Side-chain swaps in a minibinder against the TFIID subunit 14b YEATS domain

The target was the YEATS domain of Arabidopsis thaliana transcription initiation factor TFIID subunit 14b.

Target sequence: KLKDIEISVPIVYGNVAFWLGKKASEYQSHKWAVYVRGATNEDISVVVKKVVFQLHSSFNSPTRVIEEPPFEVSESGWGEFEIAMTLHFHSDVCDKPLSLYHHLKLYPEDESGPLTMKKPVVVESYDEIVFPDPSESFLARVQNH

Starting binder: GGHSKEEYEALYKIVEAMIKYYRRKRKEANEAYMDAERRRGEVSEEEIKRLYKEAHKQSFFFDKLSQIYDFQEDDAVEQYEEILEKIRNN

Computed backbone of the complex, before any changes:
């Protein structure tokens, strides 16, 4: 462990949603994708081994495991619900997983925004994952990446 | 159809007001469901199912209203009148 060194990984997580317009139906009104990515689209697989997405119980196989980038899940539906994203790190990075929670948004909610449903909905959270006192192998991998 | 420009403009203002109102109603129904889901140990499964059904109903209605607004400009008056009739009868 290397004392007094921190590695910071800026991330963005959230969703994009597309209304199906004329083809929207009672149970399938939108297509959407939920994701975790580097804040400037850098490859976070250098620290993230896999991401486990927990979807609403109404979906087939609602626990989705994504083991390589892009760390995302695409689906269709009508409902807004909380999605848990559990980031699992490589063993030389961190033994403890990190859970992020995102409220899936399909509909525009800004009262002063446009009334149309034709524009995609994008809702994102920005954050940083900070790894203090990194292992030598972790630091070397980040510096070479 | 045969409606004047002024009639279309007035009806579109009504439709815009309905979209704003039902956007809020859909949001409120969804928030109620999500709040209940977070409190699953305190809120009965029956109430959570009721709120889920209500969120679905409001979402479906709002989608139909939005389809009239975004795609059916020439038929908007007739479809709007059908919605008003349904509201009056329920």
């Amino acid at each position: 462990k290397l004392k007094d060194i921190e590695i910071s990984v800026p991330i963005v997580y959230g969703n994009v949603a597309f209304w199906l317009g004329k083809k929207a139906s009672e149970y399938q009104s939108h297509k959407w994708a939920v994701y975790v990515r580097g804040a400037t689209n850098e490859d976070i697989s250098v620290v993230v081994k896999k991401v486990v997405f927990q979807l609403h119980s109404s979906f087939n196989s609602p626990t989705r495991v994504i083991e390589e980038p892009p760390f995302e899940v695409s689906e269709s539906g009508w409902g807004e619900f909380e999605i848990a994203m559990t980031l699992h790190f490589h063993s030389d990075v961190c033994d403890k997983p990190l859970s992020l929670y995102h409220h899936l948004k399909l509909y525009p909610e800004d009262e002063s925004g446009p009334l149309t449903m034709k524009k995609p909905v994008v809702v994102e959270s920005y954050d940083e994952i900070v790894f203090p006192d990194p292992s030598e192998s972790f630091l070397a991998r980040v510096q070479n990446h | 159809g045969g409606h004047s420009k002024e009639e279309y403009e007035a009806l579109y203002k009504i439709v815009e007001a309905m979209i704003k109102y039902y956007r809020r109603k859909r949001k409120e129904a969804n928030e109620a469901y999500m709040d209940a889901e977070r409190r699953r140990g305190e809120v009965s499964e029956e109430e959570i199912k009721r709120l889920y059904k209500e969120a679905h109903k409001q979402s479906f209605f709002f989608d139909k209203l939005s389809q009239i607004y975004d795609f059916q400009e020439d038929d908007a008056v007739e479809q709007y009148e059908e919605i008003l009739e349904k509201i009056r009868n329920n």

All structures, and all judgments of whether a swap helped, hurt or preserved binding, were computed rather than measured.

Design 1. R23Y/H56I was made on the starting binder, the first reference (the best design so far). Binder R23 had hydrogen-bonded to the target's D110 backbone, while binder H56 had bonded to the target's E26 backbone and lain against E26, Y27 and W78. So edited, the binder was predicted to bind far less strongly. No reliable pose emerged, leaving the loss unexplained.

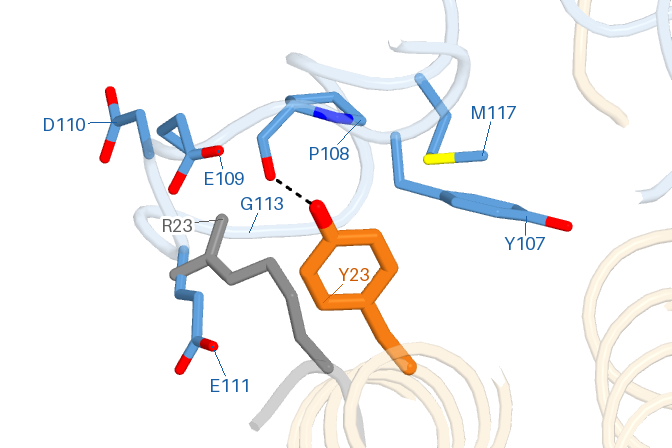
R23Y near target P108, D110 and E111, with the old side chain gray, the new one orange and target residues blue. Here and below, any dashes link polar atoms that lie close in one sampled model; the text goes by what most predictions agree on, which may be fewer bonds.

Design 2. H56K/Q67Y changed that histidine and binder Q67, which had touched target W19 and bonded to the G21 and A24 backbones. The modelled interaction suffered badly. K56 formed a salt bridge with target E26 and a hydrogen bond to Y27, while Y67 covered target W19, G21 and K22. Both positions lost their backbone bonds, which the new contacts may not have repaid.

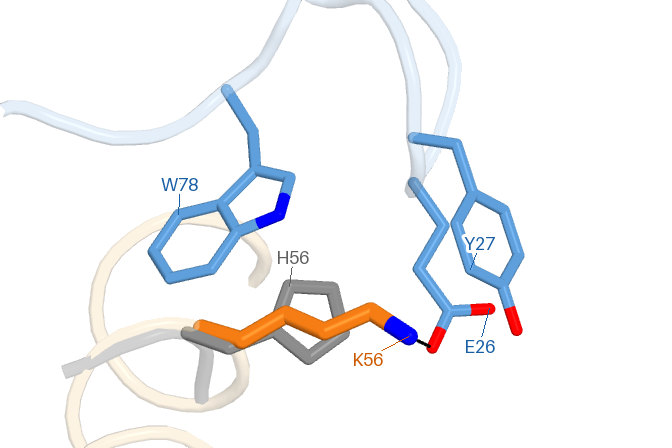
H56K with target E26, Y27 and W78.

Design 3. D63N/F71Y altered the binder's second helix, where D63 had hydrogen-bonded to target S29 and Y107, and F71 had rested on target W19, G21, K22 and K118. The computed result was a large loss relative to the reference. The binder could not be placed with confidence, so no contacts explained why such modest swaps cost so much.

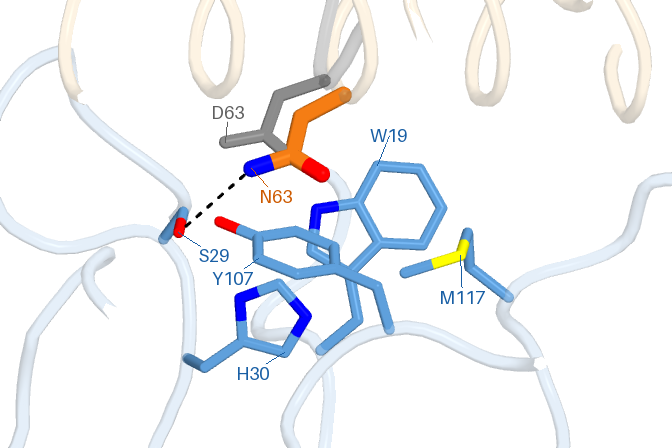
D63N with target W19, S29 and Y107.

Design 4. R23Y/F71M replaced the arginine bonded to target D110 and the ring beside target W19. The predicted effect was neither stronger nor weaker binding. Y23 bonded to the target's P108 backbone and touched E111 and L115, perhaps offsetting M71, which found no lasting partner. This tolerance of R23Y cast suspicion on H56I in design 1.

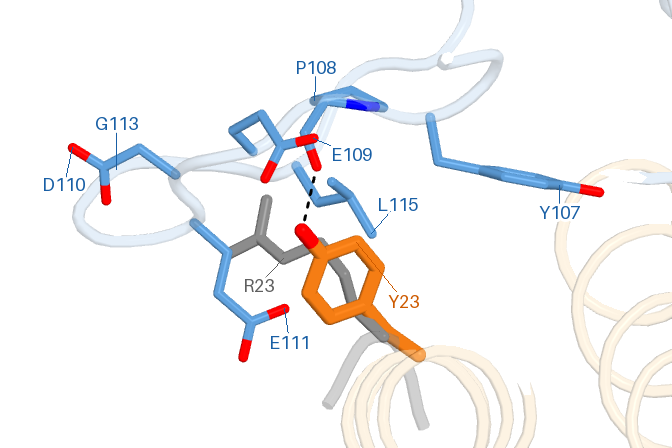
R23Y with target P108, E111 and L115.

Design 5. A55D/F71Y changed an alanine that had grazed target W78 and the phenylalanine spanning target W19, G21, K22 and K118. The binder was predicted to grip better and became the reference. D55 lay against target W78, as did binder S59, while Y71 touched only target K22. Fuller coverage of W78 may have helped, though neither swap was isolated.

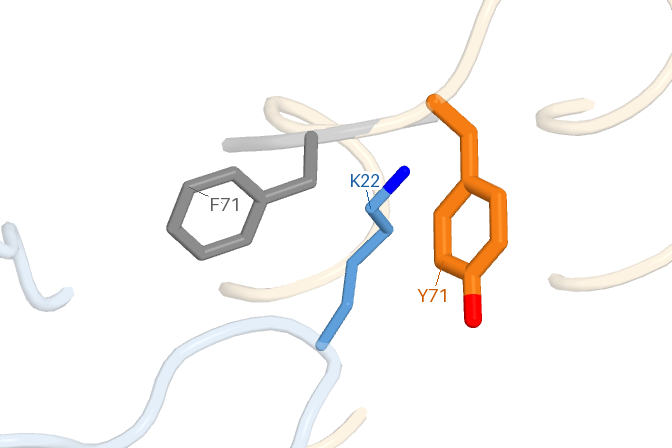
F71Y beside target K22, with the old binder laid onto the new pose.

Design 6. S66M/D70E lengthened two binder side chains. S66 had touched target W19, P114 and L115 and bonded to the L115 backbone, and D70 had touched target K22. The modelled complex seemed far more loosely bound. Without a dependable pose, the cause stayed unclear.

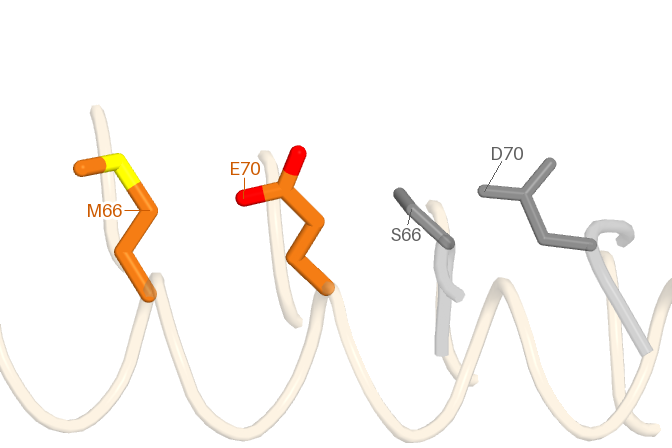
S66M/D70E, with the old binder superimposed on the new pose.

Design 7. Q67Y/D70R replaced the glutamine against target W19, G21 and K22 and the aspartate against K22. The edited binder was predicted to bind less strongly, though with some doubt. Y67 kept only target K22, while R70 reached target W19, P114 and the L115 backbone. The pose shifted and binder M34 left target F81, suggesting that the added bulk disturbed the fit elsewhere.

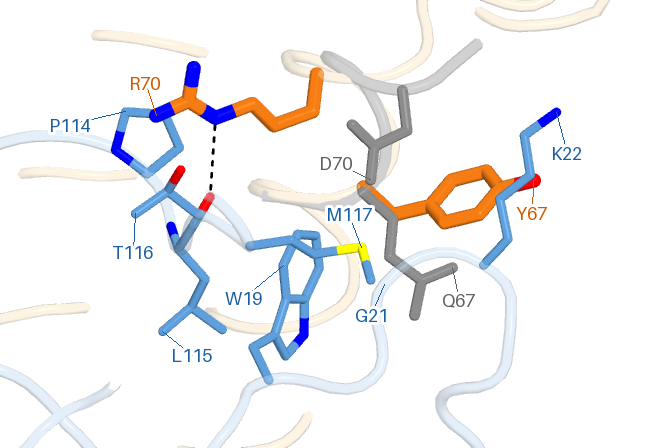
Q67Y/D70R with target W19, K22, P114 and L115.

Design 8. F62I/Y71Q removed two binder rings, F62 against target Y107 and L115, and Y71 against target K22. The predicted interaction was essentially unaffected, and the reference stayed. Both replacements kept those partners, so in this pose neither contact appeared to need an aromatic ring.

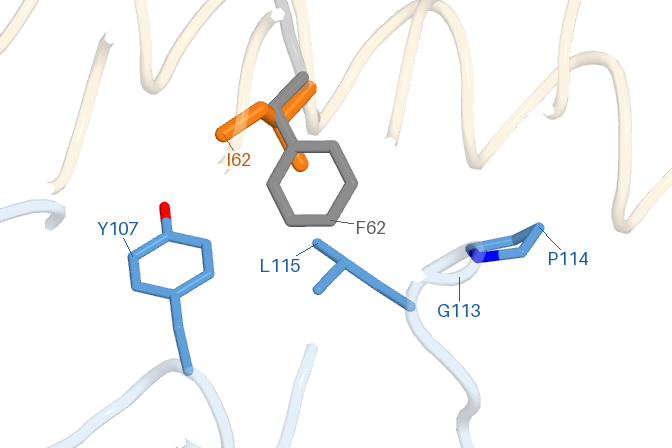
F62I with target Y107 and L115.

Design 9. F60Y/S66M/Q67E/Q72R changed F60 beside target E26, S66 beside target W19, P114 and L115, Q67 beside target W19, G21 and K22, and a binder loop residue with no steady partner. The computed result was a gain, making this the reference. Y60 stayed on target E26, E67 kept only W19, and R72 remained free. M66 lay along target L115, T116 and M117, plausibly a good setting for a flexible, nonpolar chain, but its share of the gain was not isolated.

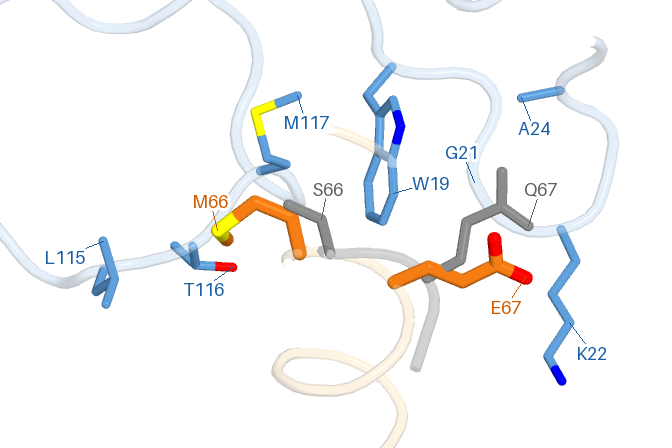
S66M/Q67E with target W19, L115, T116 and M117.

Design 10. H56L/Y60E replaced the histidine among target E26, Y27 and W78 and the tyrosine against E26. The expected effect was much weaker binding. L56 still touched target Y27 and W78 but could not bond to the E26 backbone, and E60 met Y27 instead of E26. The missing bond, an acid placed near target E26, or both could have been responsible.

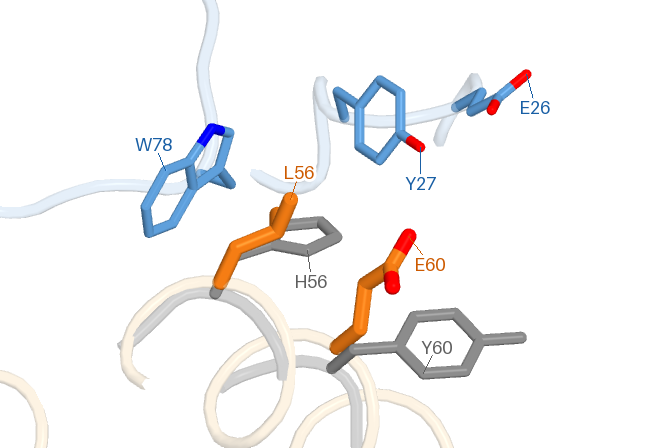
H56L/Y60E with target E26, Y27 and W78.

Design 11. D55A/M66S/Y71F/R72Q restored four starting residues. D55 had touched target W78, M66 target L115 through M117, and R72 nothing steadily. Y71 had by now covered target W19, G21, K22 and K118 and bonded to the K22 backbone. The binder was predicted to grip worse. A55 and F71 kept their neighbours and Q72 stayed free, but the K22 bond vanished and S66 touched only target W19 and M117. This suggested positions 66 and 71 as the cause.

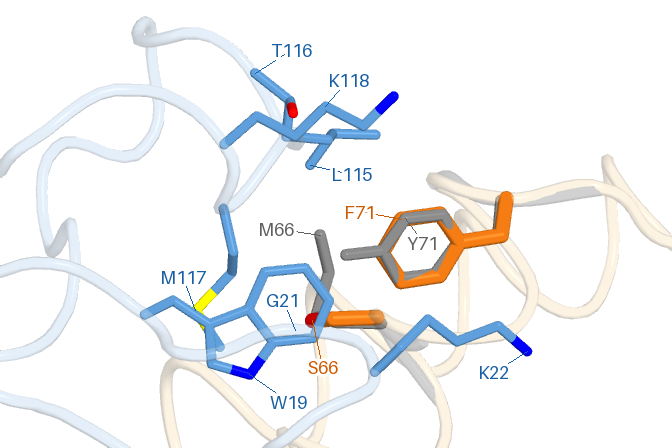
M66S/Y71F with target W19, K22, T116 and M117.

Design 12. M66S/Y71F reverted only the methionine along target L115 through M117 and the tyrosine bonded to target K22. The modelled complex seemed more loosely bound. S66 touched target W19, P114 and L115 and bonded to the L115 backbone, while F71 lay on target W19, G21, K22 and M117 without a hydrogen bond. The methionine's bulk, the tyrosine's hydroxyl or both apparently mattered.

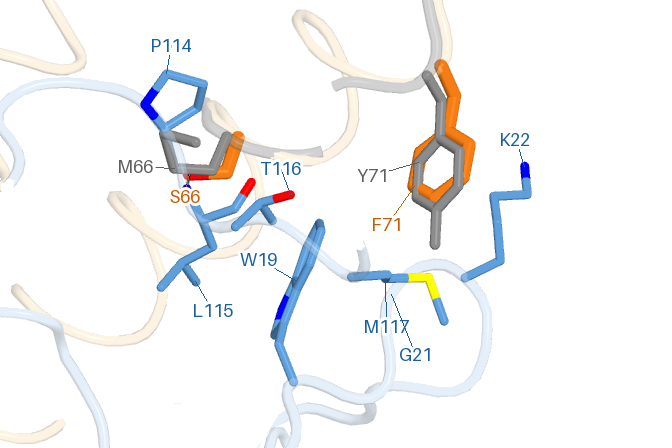
M66S/Y71F with target W19, K22, P114 and L115.

Design 13. R38L/E67L removed two binder charges: R38 had formed a salt bridge with target E82, and E67 had touched target W19. So edited, the binder was predicted to bind slightly more strongly, and it became the reference. L38 had no stable partner, while L67 covered target W19 and G21. Leucine probably suited the tryptophan ring better than an acid, although R38L could have contributed.

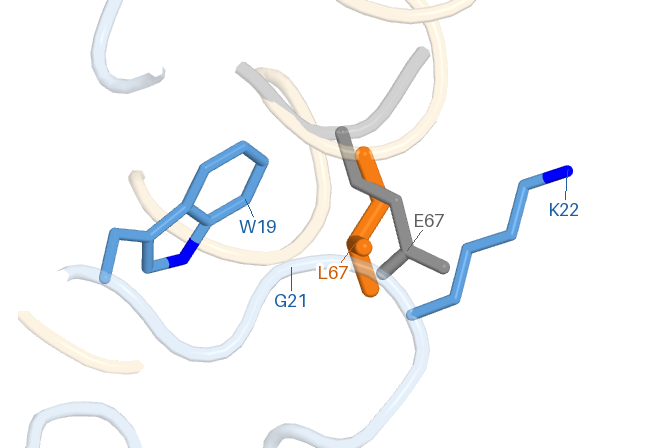
E67L with target W19, G21 and K22.

Design 14. L67Q/Y71F changed two residues resting on target W19 and G21, with Y71 also reaching K22 and K118. The predicted interaction suffered greatly. Q67 kept both partners and bonded to the target's G21 backbone, but F71 retained only K22. Binder M34 also left target F81, and binder D63 lost its bond to target S29. Thinner packing around W19 may have unsettled the wider interface.

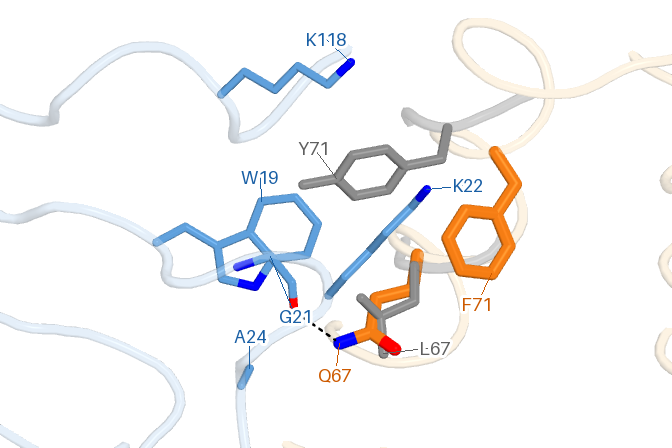
L67Q/Y71F with target W19, G21, K22 and K118.

Design 15. M34Q/L38R/M66S/L67Q made four binder positions polar. M34 had touched target F81, E82 and H103, L38 nothing steadily, M66 target W19, T116 and M117, and L67 target W19 and G21. The computed result was a large loss against the reference. Q34 kept F81 and bonded to target H103 and the E80 backbone, and R38 brushed H103. S66 lost target T116, Q67 lost G21, and binder D63 lost its bonds to target S29 and Y107. Reduced nonpolar packing was a plausible cause.

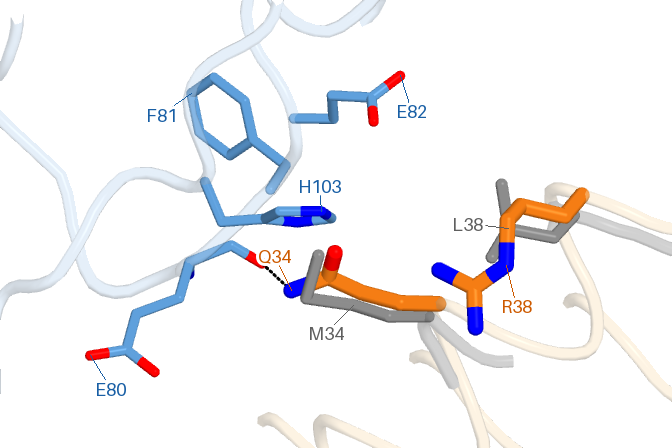
M34Q/L38R with target E80, F81, E82 and H103.

Design 16. L67T/D70W replaced the leucine on target W19 and G21 and an aspartate hydrogen-bonded to target T116, the M117 backbone and, through its own backbone, K118. The predicted effect was far weaker binding. T67 only skimmed its partners, and W70 lay against target W19, P114, L115 and K118 with none of those bonds. A large ring seemingly could not make up for both the polar network and the leucine.

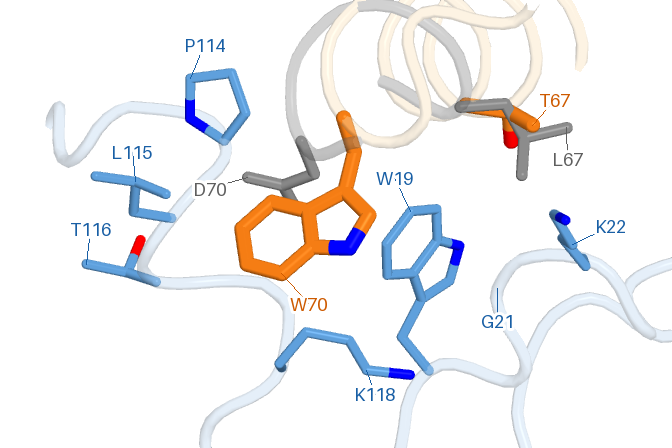
L67T/D70W with target W19, G21, P114, L115 and K118.

Design 17. Y52H/Y60F/D63N/L67Q changed Y52 on target H56 and W78, Y60 on target E26, D63 bonded to target S29 and Y107, and L67 on target W19 and G21. The binder was expected to grip worse. H52 kept only W78, F60 stayed on E26, and N63 bonded to target W19 and Y107. Q67 touched W19 and bonded to the target's G21, K22 and A24 backbones. Lost packing at 52 and 67 may have outweighed the new bonds.

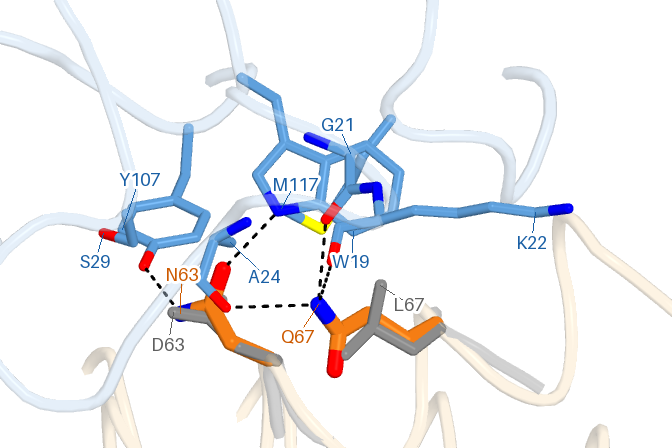
D63N/L67Q with target W19, G21, S29 and Y107.

Design 18. I19L/N30S/D55Y/L67E changed binder I19 on target L115, N30 bonded to the target's E80 backbone, D55 on target W78, and L67 on target W19 and G21. The modelled complex seemed much more loosely bound. L19 scarcely reached L115, S30 lost contact and E67 kept only W19, although Y55 met target W78, G79 and the E80 backbone. Binder R26 lost its salt bridge to target E80, and binder M34 left target F81 and H103, suggesting that the first helix had loosened.

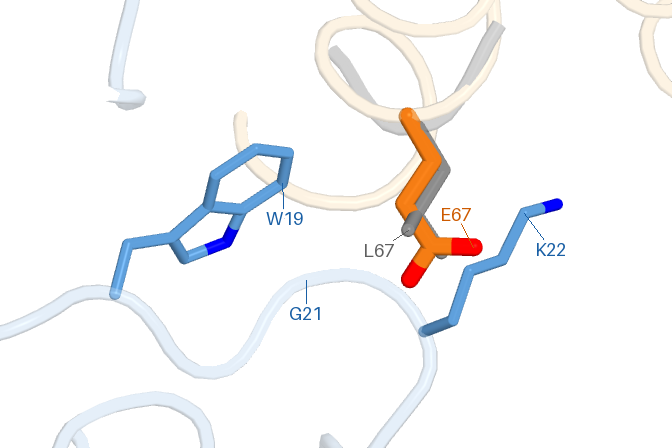
L67E with target W19, G21 and K22.

Design 19. M34Q/D63N/L67E/D70E changed M34 on target F81, E82 and H103, D63 bonded to target S29 and Y107, L67 on target W19 and G21, and D70 bonded to target T116 through K118. So edited, the binder was predicted to bind about as strongly, and the reference stayed. Q34 kept F81 and bonded to target H103 and the E80 backbone, N63 bonded to W19 and Y107, E67 touched W19, and E70 kept the T116 and M117 bonds. Retained and substitute hydrogen bonds probably covered the losses.

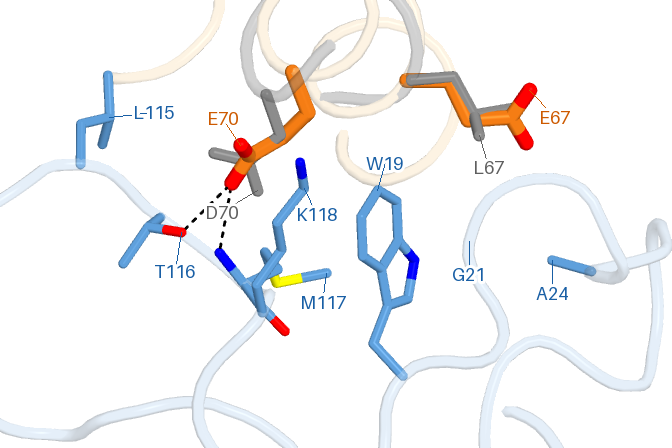
L67E/D70E with target W19, T116, M117 and K118.

The best overall was design 13, carrying R38L/A55D/F60Y/S66M/Q67L/F71Y/Q72R. It had a confidently modelled interface and was predicted to bind far better than the start.

Final binder: GGHSKEEYEALYKIVEAMIKYYRRKRKEANEAYMDAELRRGEVSEEEIKRLYKEDHKQSYFFDKLMLIYDYREDDAVEQYEEILEKIRNN

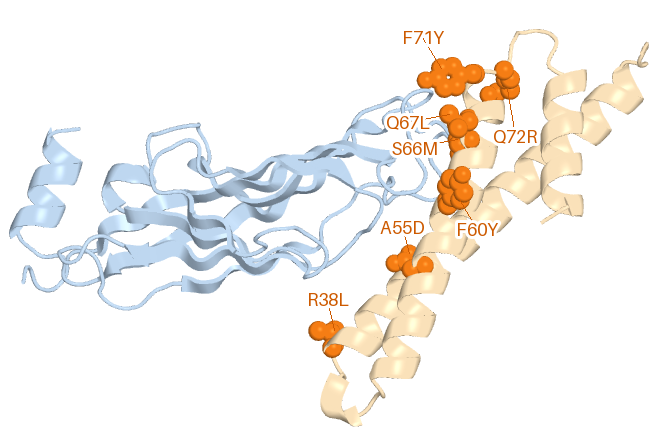
The final complex, with the target pale blue, the binder pale orange and side chains that differ from the start as orange spheres.

The predictions favored nonpolar cover around target W19 and the adjoining loops, with methionine at binder position 66, leucine at 67 and tyrosine at 71. They also favored binder H56, bonded to the target's E26 backbone beside Y27 and W78; every design replacing it fared far worse. Binder Y52 and D55 completed the cover of W78. Binder positions 63 and 70 appeared to want hydrogen-bonding side chains, facing target Y107 and T116/M117 respectively. Aspartate served at both, while N63 and E70 were tolerated in only one combination. On the first helix, binder R26 and N30 held target E80, and methionine or glutamine at 34 met target F81 and H103.

The predictions argued against bulky residues at binder position 70, tyrosine at 67, and giving up packing near target W19 at several positions at once, even for new hydrogen bonds. Because swaps always came in groups, these preferences remained inferences that depended on the surrounding sequence.